The target is a bacterial four-helix bundle protein, or possibly one domain of it. Its site is a mostly helical surface, with a few loop residues, that mixes hydrophobic, polar and charged side chains.

Target sequence: MKRQLFKNYSYQFDKNERKLITTFCKQVVGQMNGDERFYGDIRAYNSIIEKLNSGAEEVKLTKEEKTKLVLQLKENIKHIRKTMEKSWFIKRWLYKSMLGQYINILSTHFEE

The starting design is a 76-residue minibinder that meets the site with two helices: EEEEEEDDGSEEARRRKRARAAFAKGQMEQMKDFALDILKKAADSGASAEKIEKYRRLFQAVFDEMKDEYLEILAQ

Backbone model:
Amino acid sequence: MKRQLFKNYSYQFDKNERKLITTFCKQVVGQMNGDERFYGDIRAYNSIIEKLNSGAEEVKLTKEEKTKLVLQLKENIKHIRKTMEKSWFIKRWLYKSMLGQYINILSTHFEE
Amino acid sequence: EEEEEEDDGSEEARRRKRARAAFAKGQMEQMKDFALDILKKAADSGASAEKIEKYRRLFQAVFDEMKDEYLEILAQ
């Protein structure tokens, strides 16, 4: 039986990806701020922000941090796709650019 | 001061409003960052100042729309 160790997931994000994920996590915290139900979530996202800002080349996320980030990115993608359907062509084009960057992070670093 | 059932719904409605407003503001801020990056890359690639200004005005129209949507949520 393989021994299960508590394990961090290691990632090397470039400068643009670090800025994008940091900004995204800050917005998620803003949505949850002041709500006791999300104190654990807020702590996880703030931990991600701190790790991204630490200057380390390798960012080590816990399973919880990675899982929450991936899930929240996927939910944001779904919302943007719905919003694009109602958007005029310039706004839709900008949203398409945002989607491309979020999708690239998921595919490059997180299996999807 | 005791609440009616509408008062409980009112507090939950205020929480949803704050979440919607924060989400709208965050989407607007992320869109601005993406748009500025697009303009910078176009300038670095040799796009004319006229073309850059044209895109900037179009992007500004998008931001104004998103700002109005955000303010509309706050006014609810």
């Amino acid at each position: 039986m393989k021994r299960q160790l508590f394990k961090n997931y290691s990632y090397q994000f470039d400068k643009n990806e670090r800025k994008l994920i940091t900004t995204f996590c800050k917005q998620v915290v803003g949505q949850m701020n002041g709500d006791e139900r999300f104190y654990g979530d807020i702590r996880a996202y703030n931990s991600i922000i701190e790790k991204l800002n630490s200057g380390a080349e390798e960012v080590k996320l816990t399973k919880e941090e990675k899982t929450k980030l991936v899930l929240q990115l996927k939910e944001n993608i779904k919302h943007i796709r719905k919003t694009m359907e109602k958007s005029w062509f310039i706004k839709r084009w900008l949203y398409k650019s945002m989607l491309g960057q979020y999708i690239n992070i998921l595919s490059t670093h997180f299996e999807e | 001061e005791e609440e009616e059932e509408e008062d409980d719904g009112s507090e939950e409605a205020r929480r949803r409003k704050r979440a919607r407003a924060a989400f709208a503001k965050g989407q607007m801020e992320q869109m601005k960052d993406f748009a500025l990056d697009i303009l910078k890359k176009a300038a670095d690639s040799g796009a004319s100042a006229e073309k850059i200004e044209k895109y900037r005005r179009l992007f500004q129209a998008v931001f104004d729309e998103m700002k109005d949507e955000y303010l509309e949520i706050l006014a609810q």

All structures and outcomes here are computed, so each verdict comes from a model and not an assay. Each candidate is made from, and compared with, the best design so far, called the reference.

The first candidate carries p.Phe34Val, in binder helix 1, and predicted binding rises. Valine keeps phenylalanine's contacts with target Ser97 and Met98 but gives up Gln101, while binder Tyr55 gains packing against target Trp93. The smaller side chain may let the helices settle better. This becomes the reference.

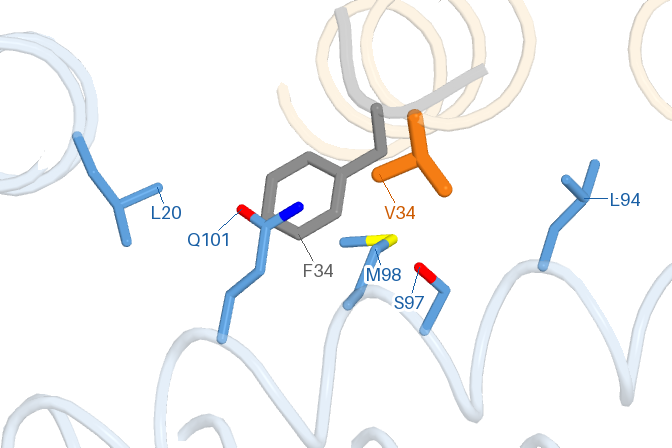
The p.Phe34Val edit, with the old side chain gray, the new one orange, and target residues including Ser97, Met98 and Gln101 blue. The close-ups each come from a single predicted structure, whose polar contacts are dashed; some don't hold up in repeat predictions, and the text doesn't count them.

The edit p.Met31Tyr, also in helix 1, is modelled as strongly unfavorable for binding. Methionine lies against target Leu94, Tyr95 and Met98, whereas the tyrosine version cannot be placed reliably. A rigid ring probably fits poorly where a flexible chain sat.

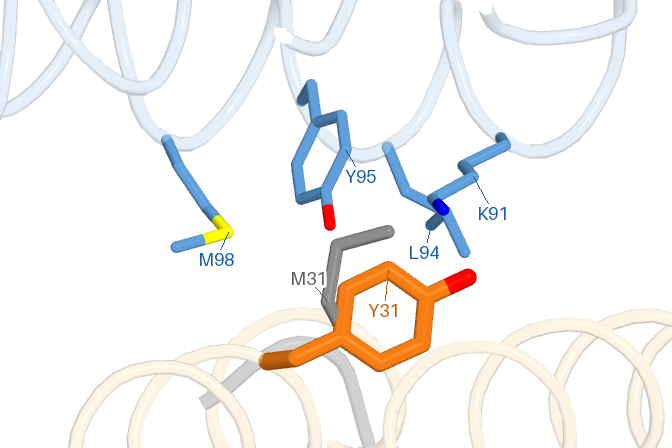
The p.Met31Tyr edit beside target Leu94, Tyr95 and Met98.

Compared with the reference, the binder carrying p.Ile38Leu shows essentially no change in predicted affinity. Both isomers reach from helix 1 to target Trp93, suggesting that this contact tolerates either branching pattern. Ile38 stays.

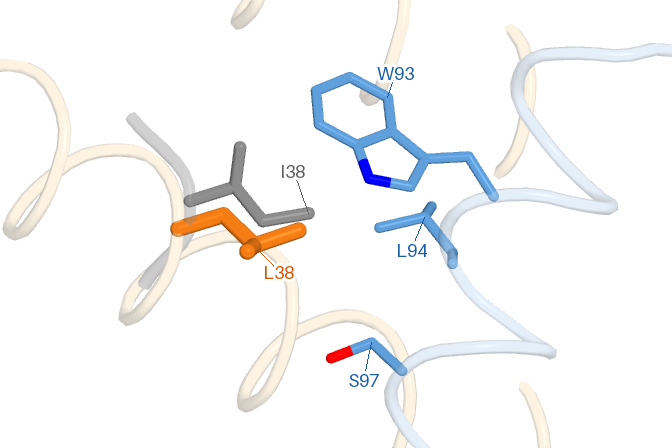
The p.Ile38Leu edit with target Trp93, Leu94 and Ser97.

In helix 1, p.Phe23Thr greatly weakens the modelled association. Phenylalanine's packing against target Gln31 and His79 gives way to a hydrogen bond with Gln31. Neither that bond nor a new salt bridge from binder Asp33 to target Lys19 seems to replace the ring's broad surface.

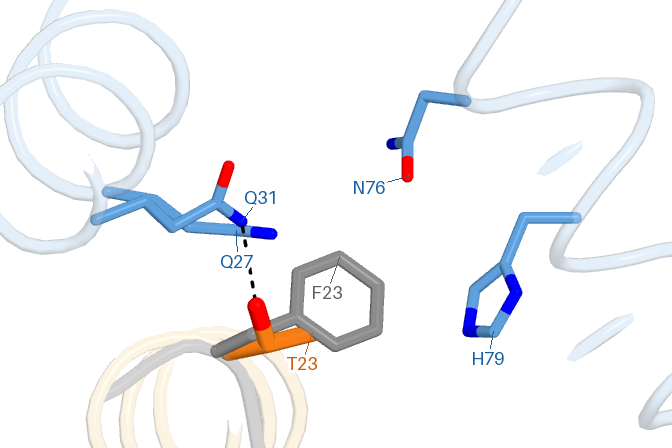
The p.Phe23Thr edit near target Gln31 and His79.

As I read the prediction, p.Leu58Ile in helix 2 is a non-event for binding. Either residue rests on target Ile90. Elsewhere, the binder gains contacts with target Gln27, Gly30 and Gln31, while its Ile38 and Tyr55 leave target Trp93, changes that may cancel out. Leu58 stays.

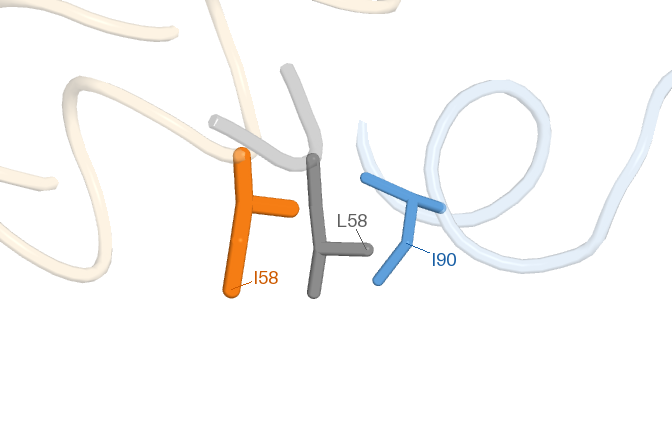
The p.Leu58Ile edit next to target Ile90.

With p.Phe59Met, in helix 2, computed binding holds steady. Methionine keeps target Trp93 and Leu94 but loses Ile90, and binder Met66 parts from target Lys91. New contacts, including a salt bridge from binder Arg15 to target Asp35, may compensate. The reference keeps Phe59.

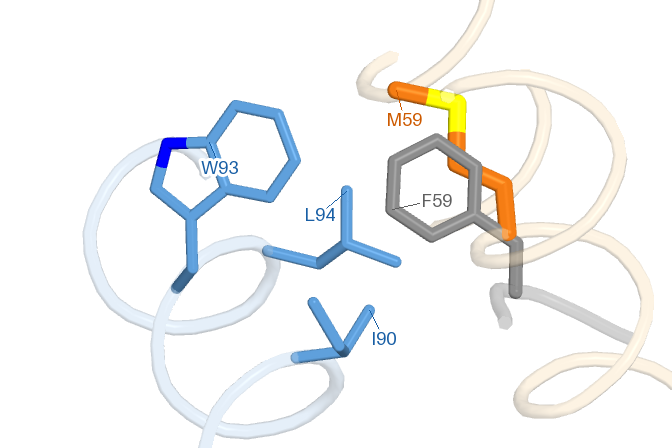
The p.Phe59Met edit among target Ile90, Trp93 and Leu94.

The helix 2 pair p.Tyr55Glu and p.Glu69Asp is predicted to be strongly unfavorable. Glu55 only grazes target Trp93, where tyrosine packed, and the shorter Asp69 loses the salt bridge to target Lys91. Binder Met66 also leaves that lysine. Either edit, or both, could be responsible.

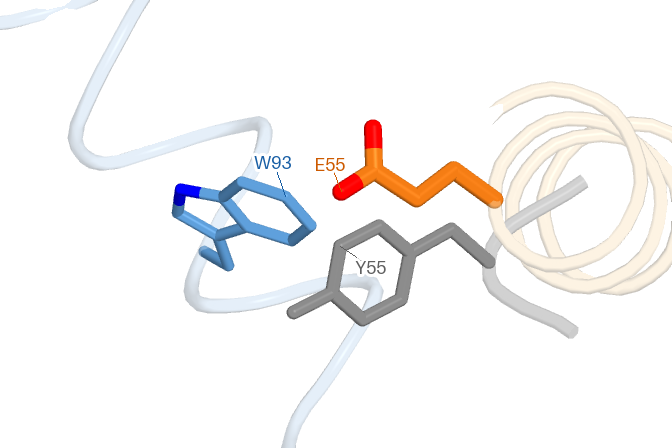
The p.Tyr55Glu edit beside target Trp93.

Against the reference, the candidate with p.Met31Trp shows a large loss of predicted affinity. The model finds no dependable arrangement to replace methionine's fit against target Leu94, Tyr95 and Met98. As with tyrosine, aromatic bulk is the likely problem.

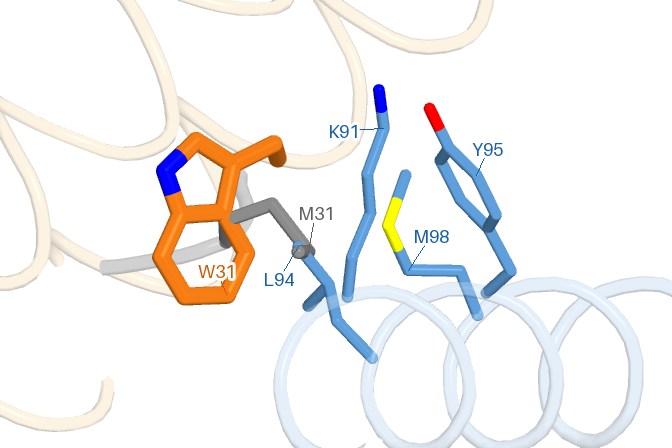
The p.Met31Trp edit with target Lys91, Leu94, Tyr95 and Met98.

The edit p.Tyr55Arg strengthens the modelled association. Like tyrosine, arginine lies against target Trp93, and a backbone hydrogen bond appears between binder Gln27 and target Gln27. An electron-rich indole ring can attract a positive side chain, which may explain the gain and is something glutamate cannot offer. This candidate becomes the reference.

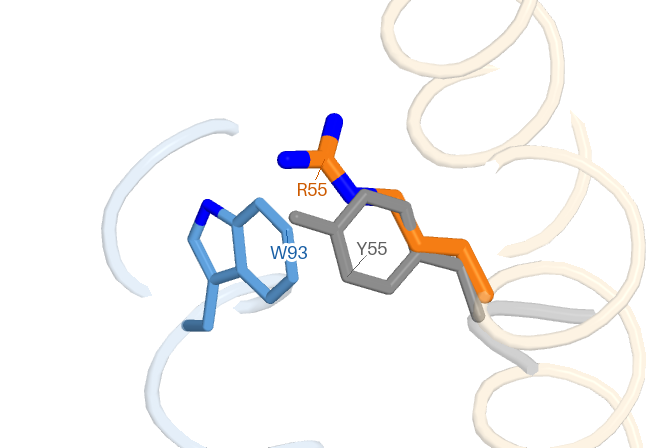
The p.Tyr55Arg edit beside target Trp93.

I read the prediction for p.Arg15His with p.Ala19Asn, both in helix 1, as a large loss for binding. Arg15 sits near the like-charged target Arg37, while histidine scarcely reaches that residue or Asp35. Asn19 loses alanine's packing against target Gln31, and the backbone bond between the two Gln27 residues disappears. Any relief from repulsion seems outweighed, though the edits' effects cannot be separated.

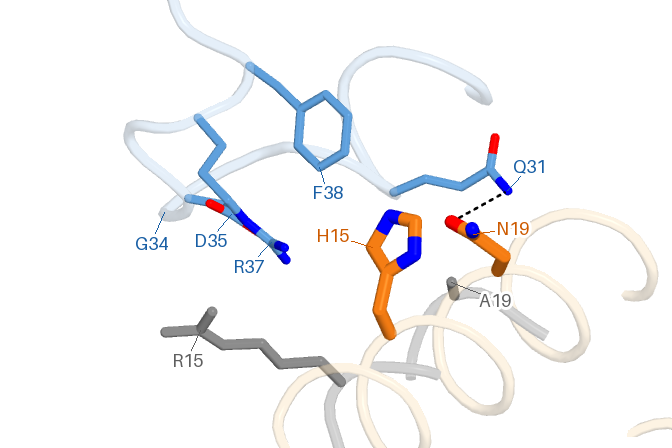
The p.Arg15His and p.Ala19Asn edits near target Gln31, Asp35 and Arg37.

Next comes p.Met31Leu, and predicted binding stays level. Leucine covers the same target Leu94, Tyr95 and Met98, suggesting that a medium aliphatic chain fits where rings do not. Added contacts elsewhere, including binder Phe63 on target Leu94, bring no clear benefit. Met31 stays.

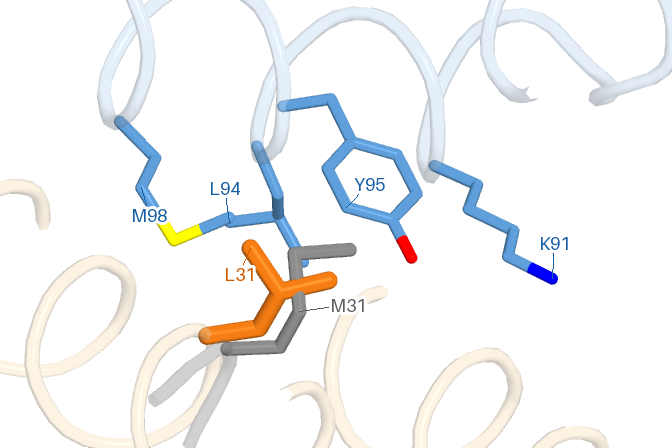
The p.Met31Leu edit among target Leu94, Tyr95 and Met98.

Combining p.Gln27Asn in helix 1 with p.Glu65Trp in helix 2 is computed to be strongly unfavorable. In the reference, binder Gln27 hydrogen-bonds to target Gln27 and Asn76, and binder Glu65 to target Trp88. The candidate has no trustworthy placement, so shorter reach and added bulk both remain possible causes.

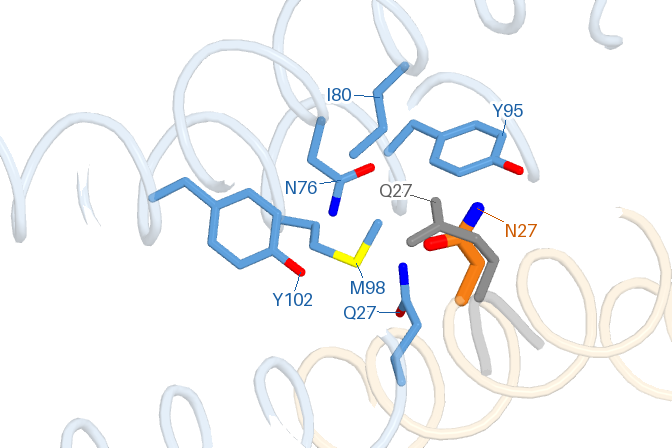
The p.Gln27Asn edit near target Gln27, Asn76 and Tyr102.

The binder carrying p.Ala35Tyr shows far lower predicted affinity than the reference. This helix 1 alanine only brushes target Leu94, yet with tyrosine the model cannot settle on a complex. A position making little contact may still have little room.

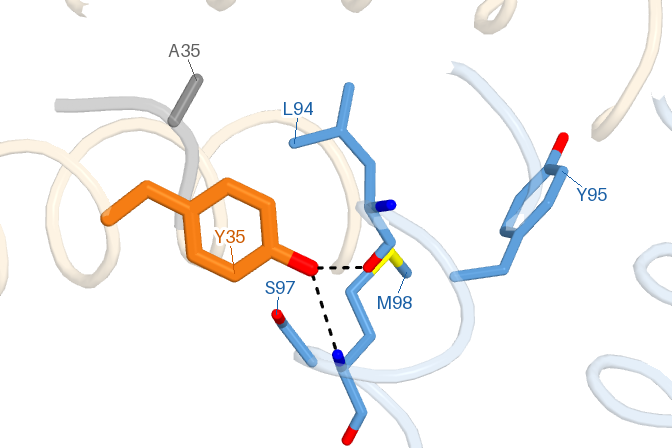
The p.Ala35Tyr edit with target Leu94, Tyr95, Ser97 and Met98.

Relative to the reference, p.Phe23His weakens the modelled association. Phenylalanine here packs against target Gln31, while histidine both touches and hydrogen-bonds to Gln31 and His79. The contacts alone do not explain the decline, though burying a more polar ring may carry a cost.

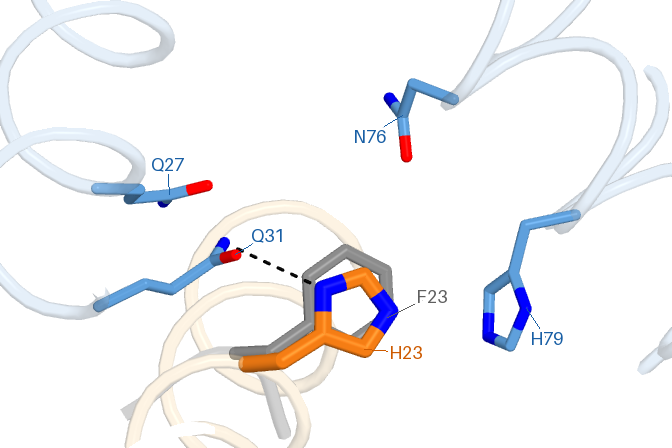
The p.Phe23His edit near target Gln31 and His79.

As I see it, p.Phe23Tyr with p.Lys41Glu, both in helix 1, is a predicted gain for binding. Tyrosine keeps target Gln31, adds packing against target Gln27 and His79, and hydrogen-bonds to Asn76. Binder position 41 makes no lasting contact before or after. That points to tyrosine, but no candidate isolates it. Both edits enter the reference.

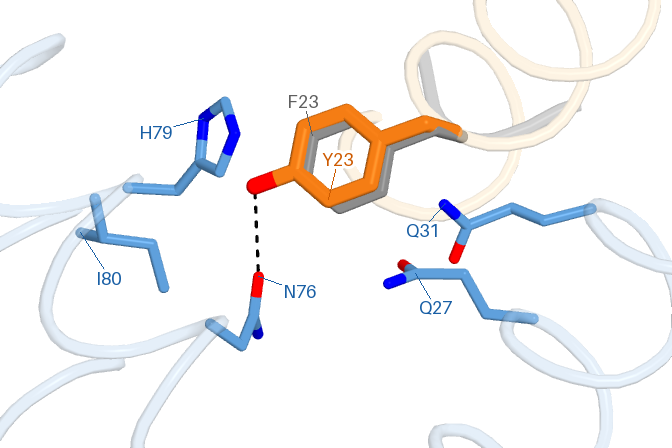
The p.Phe23Tyr edit among target Gln27, Gln31, Asn76 and His79.

With p.Gln30Thr in helix 1 and p.Leu58Gly in helix 2, predicted binding drops sharply. Threonine keeps target Met98 and trades Thr23 for Leu20, but loses glutamine's hydrogen bond to Tyr102. Glycine all but loses leucine's contact with target Ile90 and may loosen its own helix. Contacts with target Gln27 and Lys91 also thin out, and neither edit can be blamed alone.

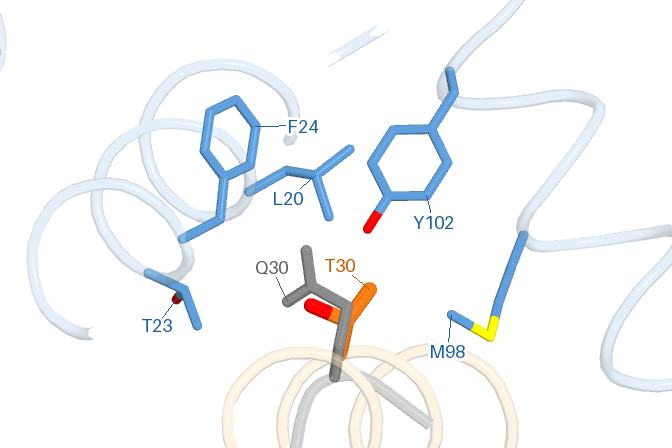
The p.Gln30Thr edit with target Leu20, Thr23, Met98 and Tyr102.

The edit p.Asp8Val, early in helix 1, is modelled as neutral for binding. Neither residue consistently touches the target, and a new hydrogen bond from binder Asp37 to target Gln101 makes no evident difference. Asp8 stays.

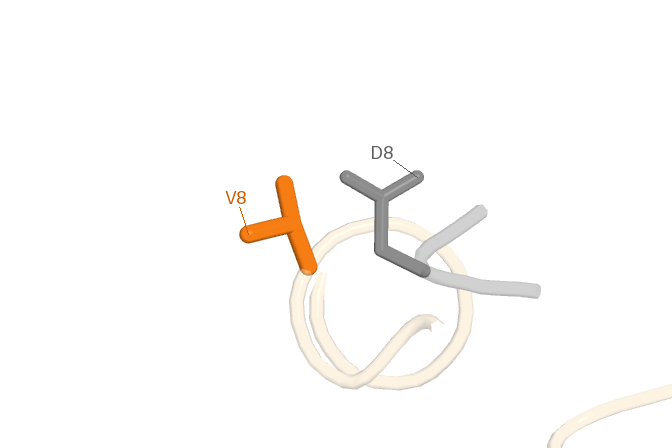
The p.Asp8Val edit, with no target residue close enough to draw.

The best design overall carries p.Phe23Tyr, p.Phe34Val, p.Lys41Glu and p.Tyr55Arg. Its interface is modelled with confidence, and its predicted binding is far better than the starting design's.

Final sequence: EEEEEEDDGSEEARRRKRARAAYAKGQMEQMKDVALDILKEAADSGASAEKIEKRRRLFQAVFDEMKDEYLEILAQ

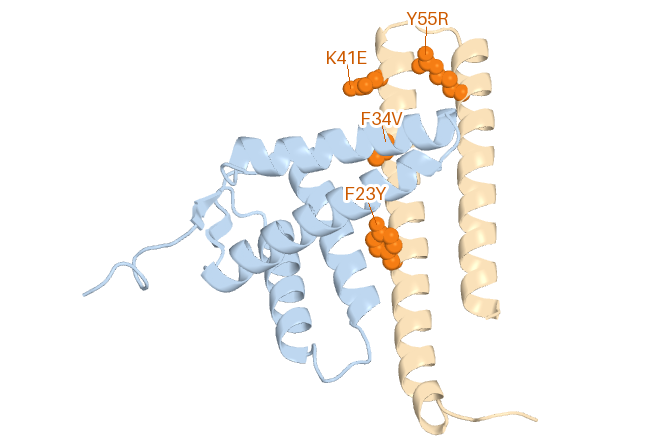
The whole final complex, with the target pale blue, the binder pale orange, and side chains that differ from the start as orange spheres.

On binder helix 1, the predictions favor modestly sized hydrophobic residues facing the target's Leu94 and Met98 patch: methionine or leucine at 31, valine at 34 and alanine at 35. Position 23 prefers a large aromatic ring, with tyrosine also reaching target Asn76. Binder Gln27 and Gln30 supply hydrogen bonds that look worth keeping, although each is changed only in a paired edit.

On helix 2, they favor arginine at 55 against target Trp93, and accept leucine or isoleucine at 58 and phenylalanine or methionine at 59. Binder Ala61, Val62 and Met66, never edited, pack around target Trp88 to Leu94, while binder Glu65 and Glu69 pair with target Lys91.

The predictions argue against bulky rings at binder 31 or 35, and against threonine or histidine at 23. Less certainly, the paired edits also warn against shortening polar side chains that reach a partner, swapping Arg15 and Ala19 for histidine and asparagine, or placing glutamate at 55 or glycine at 58.